Engineer: The surface our antibody Fv covers is a patch of strands and adjoining loops on a T9SS C-terminal target domain-containing protein from a candidate division Zixibacteria bacterium.

The target sequence: MAESFRLSASPNPFNPATAVGYRLPAPGHVSLRVYDTAGREVKTLVDGWKEAGSHEAIFDGSGLASGVYLVRMEAGAFTATRKMVLLK

The starting design: VH: QVQLVESGGGLVQPGRSLRLSCAASGFTFSSYDMHWVRQVPGKGLEWVSGIKKTRGAAVYADFVKGRFTIARDNAKNSLFLQMNSLRAEDTALYYCAKEEPLRGDIIIGMDVWGQGTTVTVSS VL: AIQMTQSPSSLSASVGDRVTITCRTSQTITVNLNWYQQKPGKAPKLLIYDISSLYSGVPSRFSGSGYGTDFTLTISSLQPEDFATYFCQQTEMTPYAFGQGTKVEIK

Predicted complex (target, then binder):
């Protein structure tokens, strides 16, 4: 049970949507935000309390330009970043 | 000129404590995440701890958890590492480092380092 | 924590040689993989960030590449001032980690 934190996105590259998977070893507050390469936030996927275990949020890139996006997870002291590539 | 200067190192016996300080100048200290990195002579770099720019969320390497506490005083442009229950394997040169973002990027690495302060833990 | 393993641990090369240093990671790194240069008695200097981006003031003979868990620092034409130890670092996920270093010696 006591699993590590995880952050992933699949498919990647994606069009127009990808599933952002994350895992918490204990219940807590999580933020999951998507940025462009200029550091501008384009979407907040999660900002709230979550139970321990695996979770998933959809990033829908409809209406966004093809290119690189970064998803950043923050949960207490844990942080992680993953690159996602939108190919339309 | 951007500068970090560490102090507080010295020779201590196992089980004792030391408090390291890092004085920052030449940049807006409160706008940057800060880190401690150590290096044992003849070995590589080992990340010890980091602290967020405001509100001080702190993260530690697994080997350090419970024994060291990172802190910052933004009014005094100062970073600290309280090291308790010191062990011989904590003997190292301790660097203070500034994390540099790139035009709103989340993380690009540590662009400014001090010269380090030496901690020796020996009977 | 993500383990970072560099190879080789040390190497000797002549001025003008192409030098390649590798960094393998225990988990996928997608963007935040950095390289540092450290000369004896000095603090590390940032060379490469985000796998392949040159930090300000770094000579163009340095380049970075990689995908997944395999990353490379290349010096295209080694110069006398490149005598140093090189470290990879991930900042993609806390806790951060450095590789153990690669010492480059000039013949």

Analyst: Numbering is sequential along each chain, and residues without VH or VL are the target's. All structures and outcomes here are model predictions, untested by experiment.

Engineer: The first step is VH D33->N, VH K52->R, VH I107->L and VL S53->K. VH K52 sits near the like-charged R72, VH I107 grazes R72, and the others lack steady contact. Is this deleterious to binding?

Analyst: Yes, it is predicted to be severely deleterious. No reliable pose emerges. Added positive charge near R72 may hurt, but no replacement is isolated.

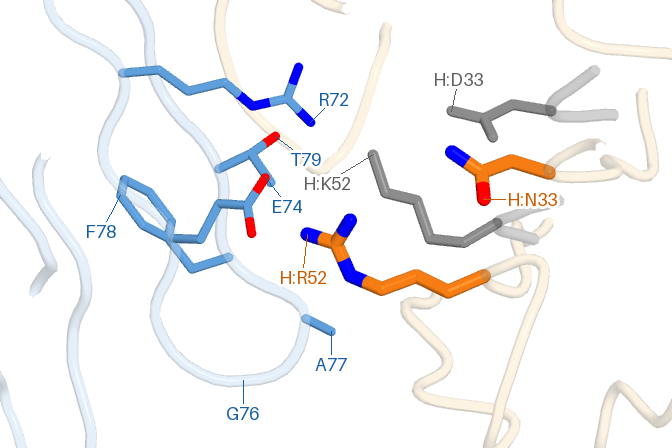
VH K52->R and VH D33->N near R72 and E74, with old side chains gray, new ones orange and target residues blue. In every panel, a dashed line is a polar contact in that particular model; the discussion ignores those that don't recur across predictions.

Engineer: Next, VH I106->L and VH I108->L in CDR-H3. The first rests on Y35; the second has no steady contact. Would this variant's predicted binding be weaker or stronger than that of the reference, our best so far?

Analyst: Stronger, the model predicts, so it becomes the reference. VH L106 lies against G39 and L70, VH L108 stays out of contact, and VH V59 leaves A77. Leucine's branching may suit that nonpolar patch better.

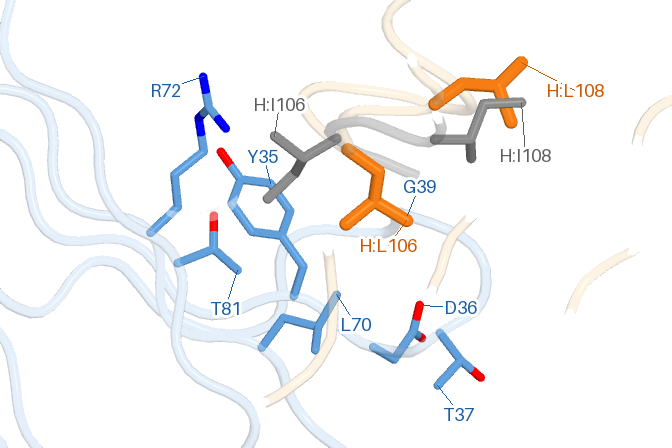
VH I106->L and VH I108->L with Y35, G39 and L70.

Engineer: Take VL V31->S and VL E92->Q. The valine sits against L70 and T81; the glutamate touches T81, pairs backbones with it and forms a salt bridge with R82. Does this strengthen the hold?

Analyst: No, predicted binding gets much weaker, with no dependable pose. Losing nonpolar contact, the charge pair or both could be responsible.

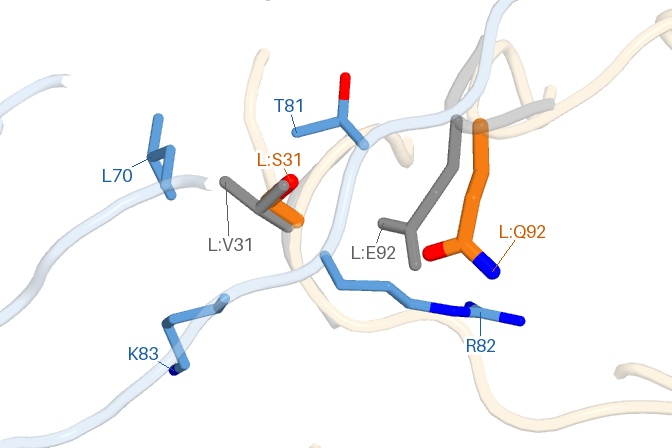
VL E92->Q and VL V31->S laid onto the reference pose, by L70, T81 and R82.

Engineer: VH D105 makes a backbone hydrogen bond to R72, and VL T30 lies against K83, hydrogen bonding to its backbone. Would VH D105->V with VL T30->Q be expected to raise or lower binding?

Analyst: Lower it sharply, most likely. VH V105 contacts Y35 and R72 without the hydrogen bond. VL Q30 keeps its bond but loses the packing, while VL T28 loses its backbone bond to R82 and VL E92 its packing on T81. The light chain seems less well seated.

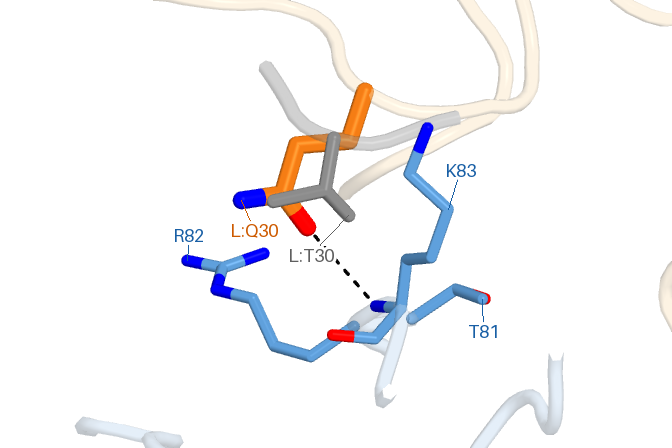
VL T30->Q beside T81, R82 and K83.

Engineer: Now VH K52->R and VL S53->K as a pair. In this reference the lysine forms a salt bridge with E74; the serine has no steady partner. Is that deleterious?

Analyst: Yes, strongly so in the prediction, and the pose is uncertain. Arginine keeps the charge, so its bulk may be the problem, though the VL replacement could also be.

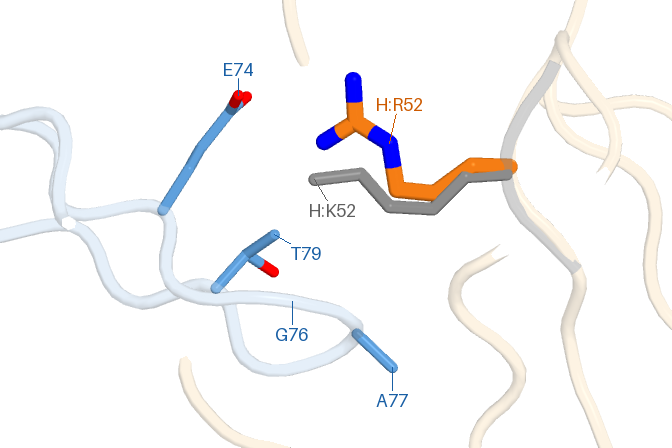
VH K52->R laid onto the reference pose, near E74 and T79.

Engineer: What about VH R55->K and VH R103->Y? Only VH R103 has a steady contact, with A38. Is predicted binding weaker or stronger?

Analyst: Weaker, most likely. The tyrosine reaches T37 and L70 instead, and the lysine finds no partner. These contacts don't explain the decline.

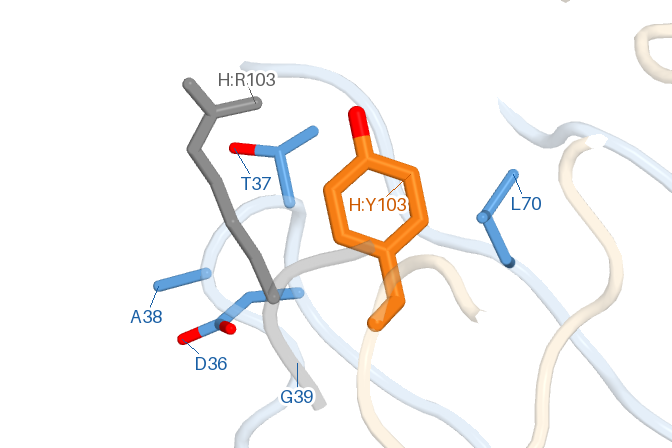
VH R103->Y near T37, A38 and L70, with the old binder laid onto the new pose.

Engineer: Then VH F29->L, away from the target, and VL M93->E, where methionine lies against F78 and A80. Does this strengthen the hold?

Analyst: Yes, it is predicted to strengthen binding, and both carry forward. VL E93 keeps those contacts and adds a salt bridge to R82. VH K52 gains T79 and VH V59 regains A77, although VL T28 loses its bond to R82. Glutamate plausibly packs with its stem while pairing its charge, but an indirect effect of VH L29, still out of contact, remains possible.

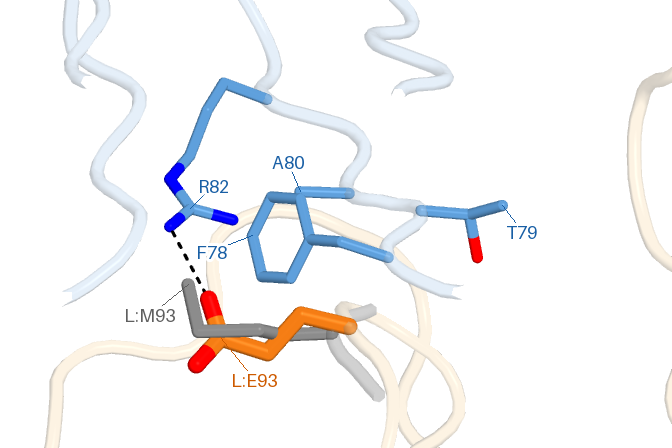
VL M93->E with F78, A80 and R82.

Engineer: Consider VH I107->Y, VL T30->S, VL E93->M and VL T94->Y. The first three touch R72, K83 and F78/A80/R82 respectively. VL T94 hydrogen bonds to the backbone of A77 and T79 and pairs its own backbone with T79. Is binding expected to rise or fall?

Analyst: Fall steeply, most likely; the model finds no convincing pose. A salt bridge and threonine's short hydroxyl-bearing side chain at VL 94 go together, and either could matter.

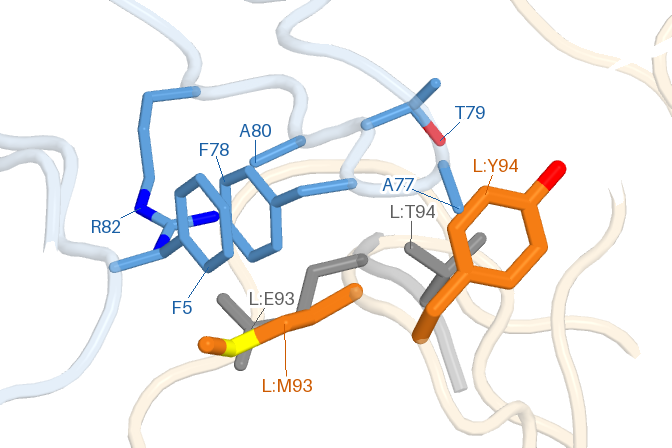
VL E93->M and VL T94->Y laid onto the reference pose, along A77 to A80 and R82.

Engineer: Next come VH K52->N, VH L106->N, VL E93->D and VL T94->V. VH K52 sits by R72, E74 and T79, VH L106 covers G39 and L70, and the VL pair holds the stretch from A77 to R82. Deleterious?

Analyst: Yes, heavily, by prediction, with no trustworthy pose. Valine has threonine's shape without its hydroxyl, aspartate has less reach than glutamate, and asparagine suits a nonpolar patch poorly. Any could contribute.

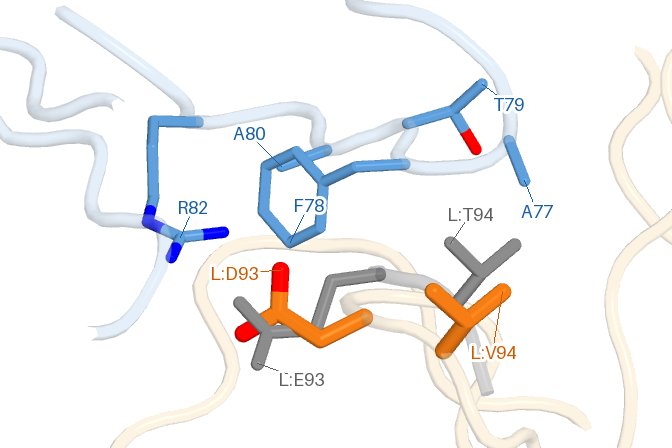
VL E93->D and VL T94->V laid onto the reference pose, near A77, T79 and R82.

Engineer: And VH R103->K, VL T30->Y, VL V31->D and VL T94->G? The old residues brush A38 and G39, hold K83, touch L70, and bond to A77 and T79, in that order. Is modelled binding weaker or stronger?

Analyst: Far weaker, most likely, and no pose is well supported. Charge beside L70 could be costly, as could glycine's missing hydroxyl and greater flexibility.

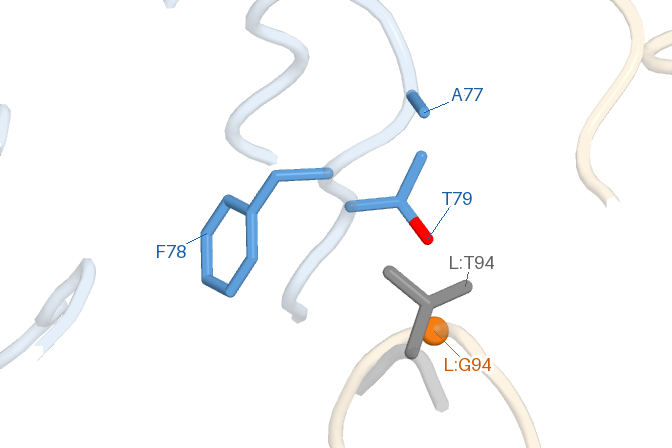
VL T94->G beside A77, F78 and T79.

Engineer: Does VH I107->Q with VL T94->Y strengthen the hold? The isoleucine leans on R72, and the threonine bonds to A77 and T79.

Analyst: No, modelled binding gets much weaker, without a settled pose. Tyrosine probably cannot put its hydroxyl where threonine does, though the glutamine may share the blame.

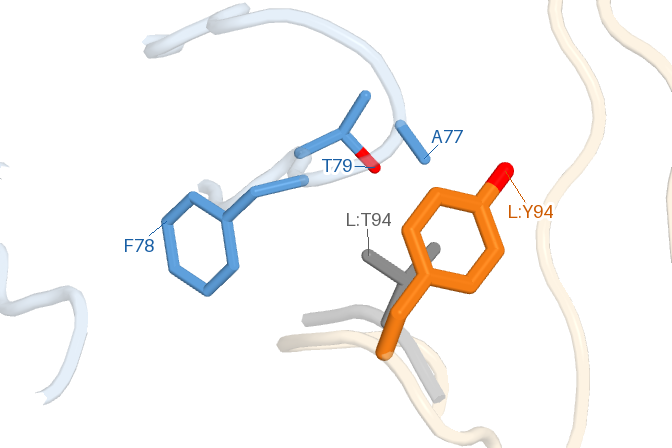
VL T94->Y laid onto the reference pose, by A77, F78 and T79.

Engineer: Take VL V31->T, at the L70 contact, and VL E92->N, at the contacts with T81 and R82. Would you expect them to raise or lower binding?

Analyst: Lower it greatly, most likely. VL T31 touches T81 rather than L70. VL N92 keeps the backbone pairing and hydrogen bonds to the T81 backbone and R82, but the salt bridge is gone, and VL E93 loses F78. Neutral hydrogen bonds apparently don't make up for the lost charge and packing.

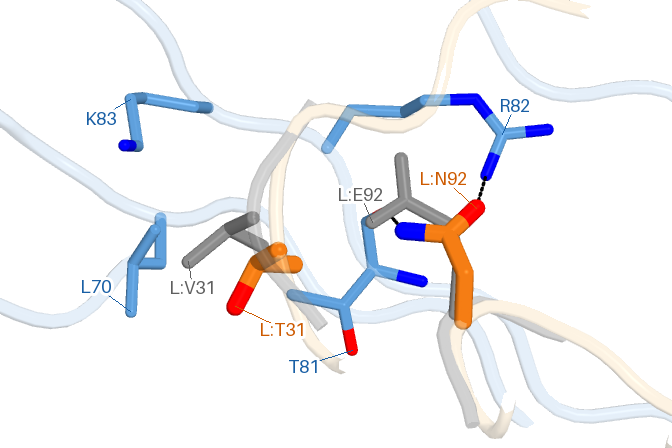
VL E92->N and VL V31->T with L70, T81 and R82.

Engineer: VL E93 contacts F78, A80 and R82, and VL T94 bonds to A77 and T79. Is VL E93->N with VL T94->Y deleterious?

Analyst: Yes, the predicted loss is large and the pose unresolved. Changing both neighbours probably undermines CDR-L3's grip on that strand.

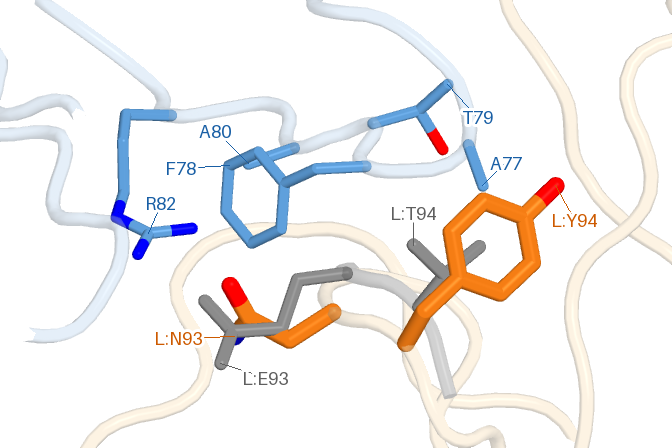
VL E93->N and VL T94->Y laid onto the reference pose, near F78, T79 and R82.

Engineer: Now VH K52->R, VH R103->F, VH L106->Q and VL E93->D. The old contacts are, in order, R72/E74/T79, a light touch on A38/G39, G39/L70, and F78/A80/R82. Does computed binding come out weaker or stronger?

Analyst: Much weaker, most likely, with no credible pose. A polar amide by L70 or a shortened acid by R82 might account for it, and arginine at VH 52 again accompanies a loss.

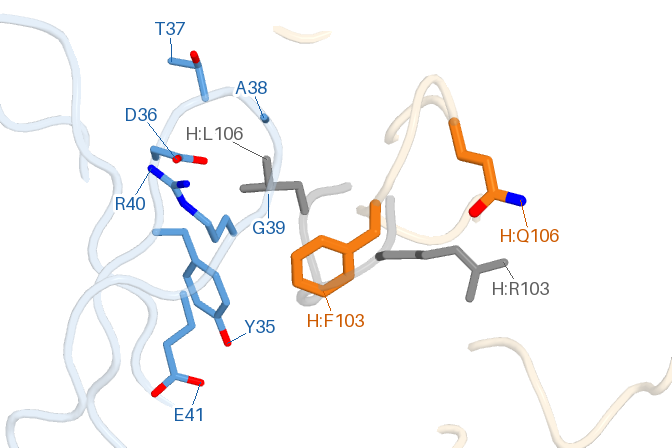
VH L106->Q and VH R103->F laid onto the reference pose, near Y35, A38 and G39.

Engineer: Take VH K52->L, VH I107->A, VL V31->I and VL N32->L. The lysine pairs with E74 and touches T79 near R72, the isoleucine leans on R72, the valine meets L70, and the asparagine grazes T81. Does this strengthen the hold?

Analyst: Yes, predicted binding strengthens, making this the reference. VH L52 keeps T79, giving up both the salt bridge and the like-charge encounter. VH A107 has no steady contact. VL I31 spans L70 and K83, and VL L32 settles against T81, where VL E92 stops packing. Fuller nonpolar coverage and less repulsion are plausible reasons, though no replacement can be credited alone.

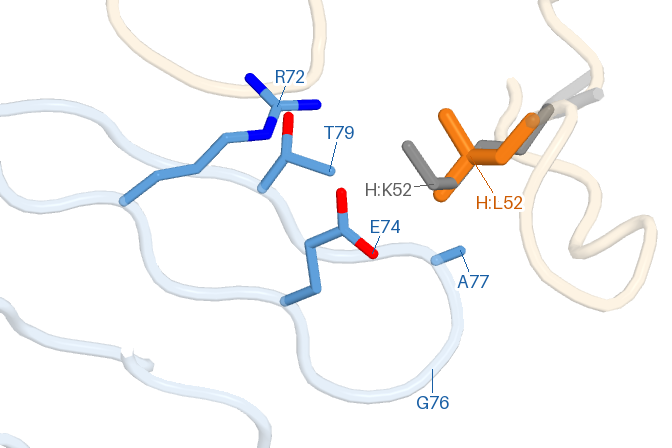
VH K52->L with R72, E74 and T79.

Engineer: Which design is best overall?

Analyst: That last one, predicted to bind far better than the start, with a confidently modelled interface.

Its sequence: VH: QVQLVESGGGLVQPGRSLRLSCAASGFTLSSYDMHWVRQVPGKGLEWVSGILKTRGAAVYADFVKGRFTIARDNAKNSLFLQMNSLRAEDTALYYCAKEEPLRGDLALGMDVWGQGTTVTVSS VL: AIQMTQSPSSLSASVGDRVTITCRTSQTITILLNWYQQKPGKAPKLLIYDISSLYSGVPSRFSGSGYGTDFTLTISSLQPEDFATYFCQQTEETPYAFGQGTKVEIK

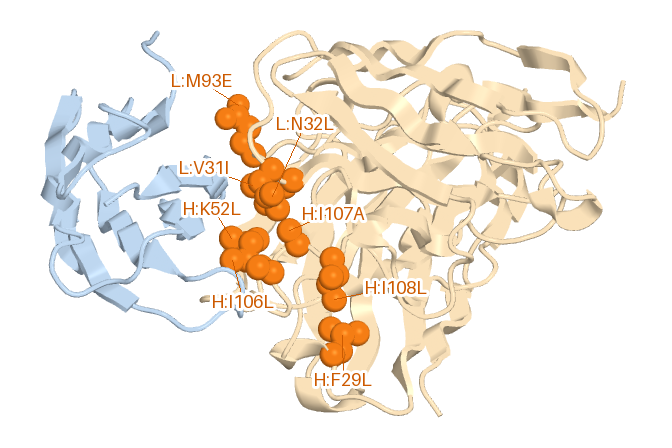
The whole final complex, target pale blue and binder pale orange, with side chains that differ from the start as orange spheres.

Engineer: What does this target want from a binder?

Analyst: The predictions favor CDR-L3 running along the target's strand, with VL E92 and VL T94 pairing backbones with T81 and T79. They favor glutamates at VL 92 and 93 for R82, and threonines at VL 94 and 30 to bond with the backbone at A77/T79 and K83. In the final model, VH D33 also forms a salt bridge with R72.

Around these, they favor aliphatic side chains: VH L106 on Y35 and L70, VH L102 on Y35 and R72, VL I31 on L70 and K83, VL L32 on T81, VH L52 on T79 and VH V59 on A77.

They disfavor polar residues at VL 31 or VH 106, arginine or asparagine at VH 52, shortening or neutralizing the VL glutamates, and replacing either threonine. Those warnings come from combined replacements, so each is an inference.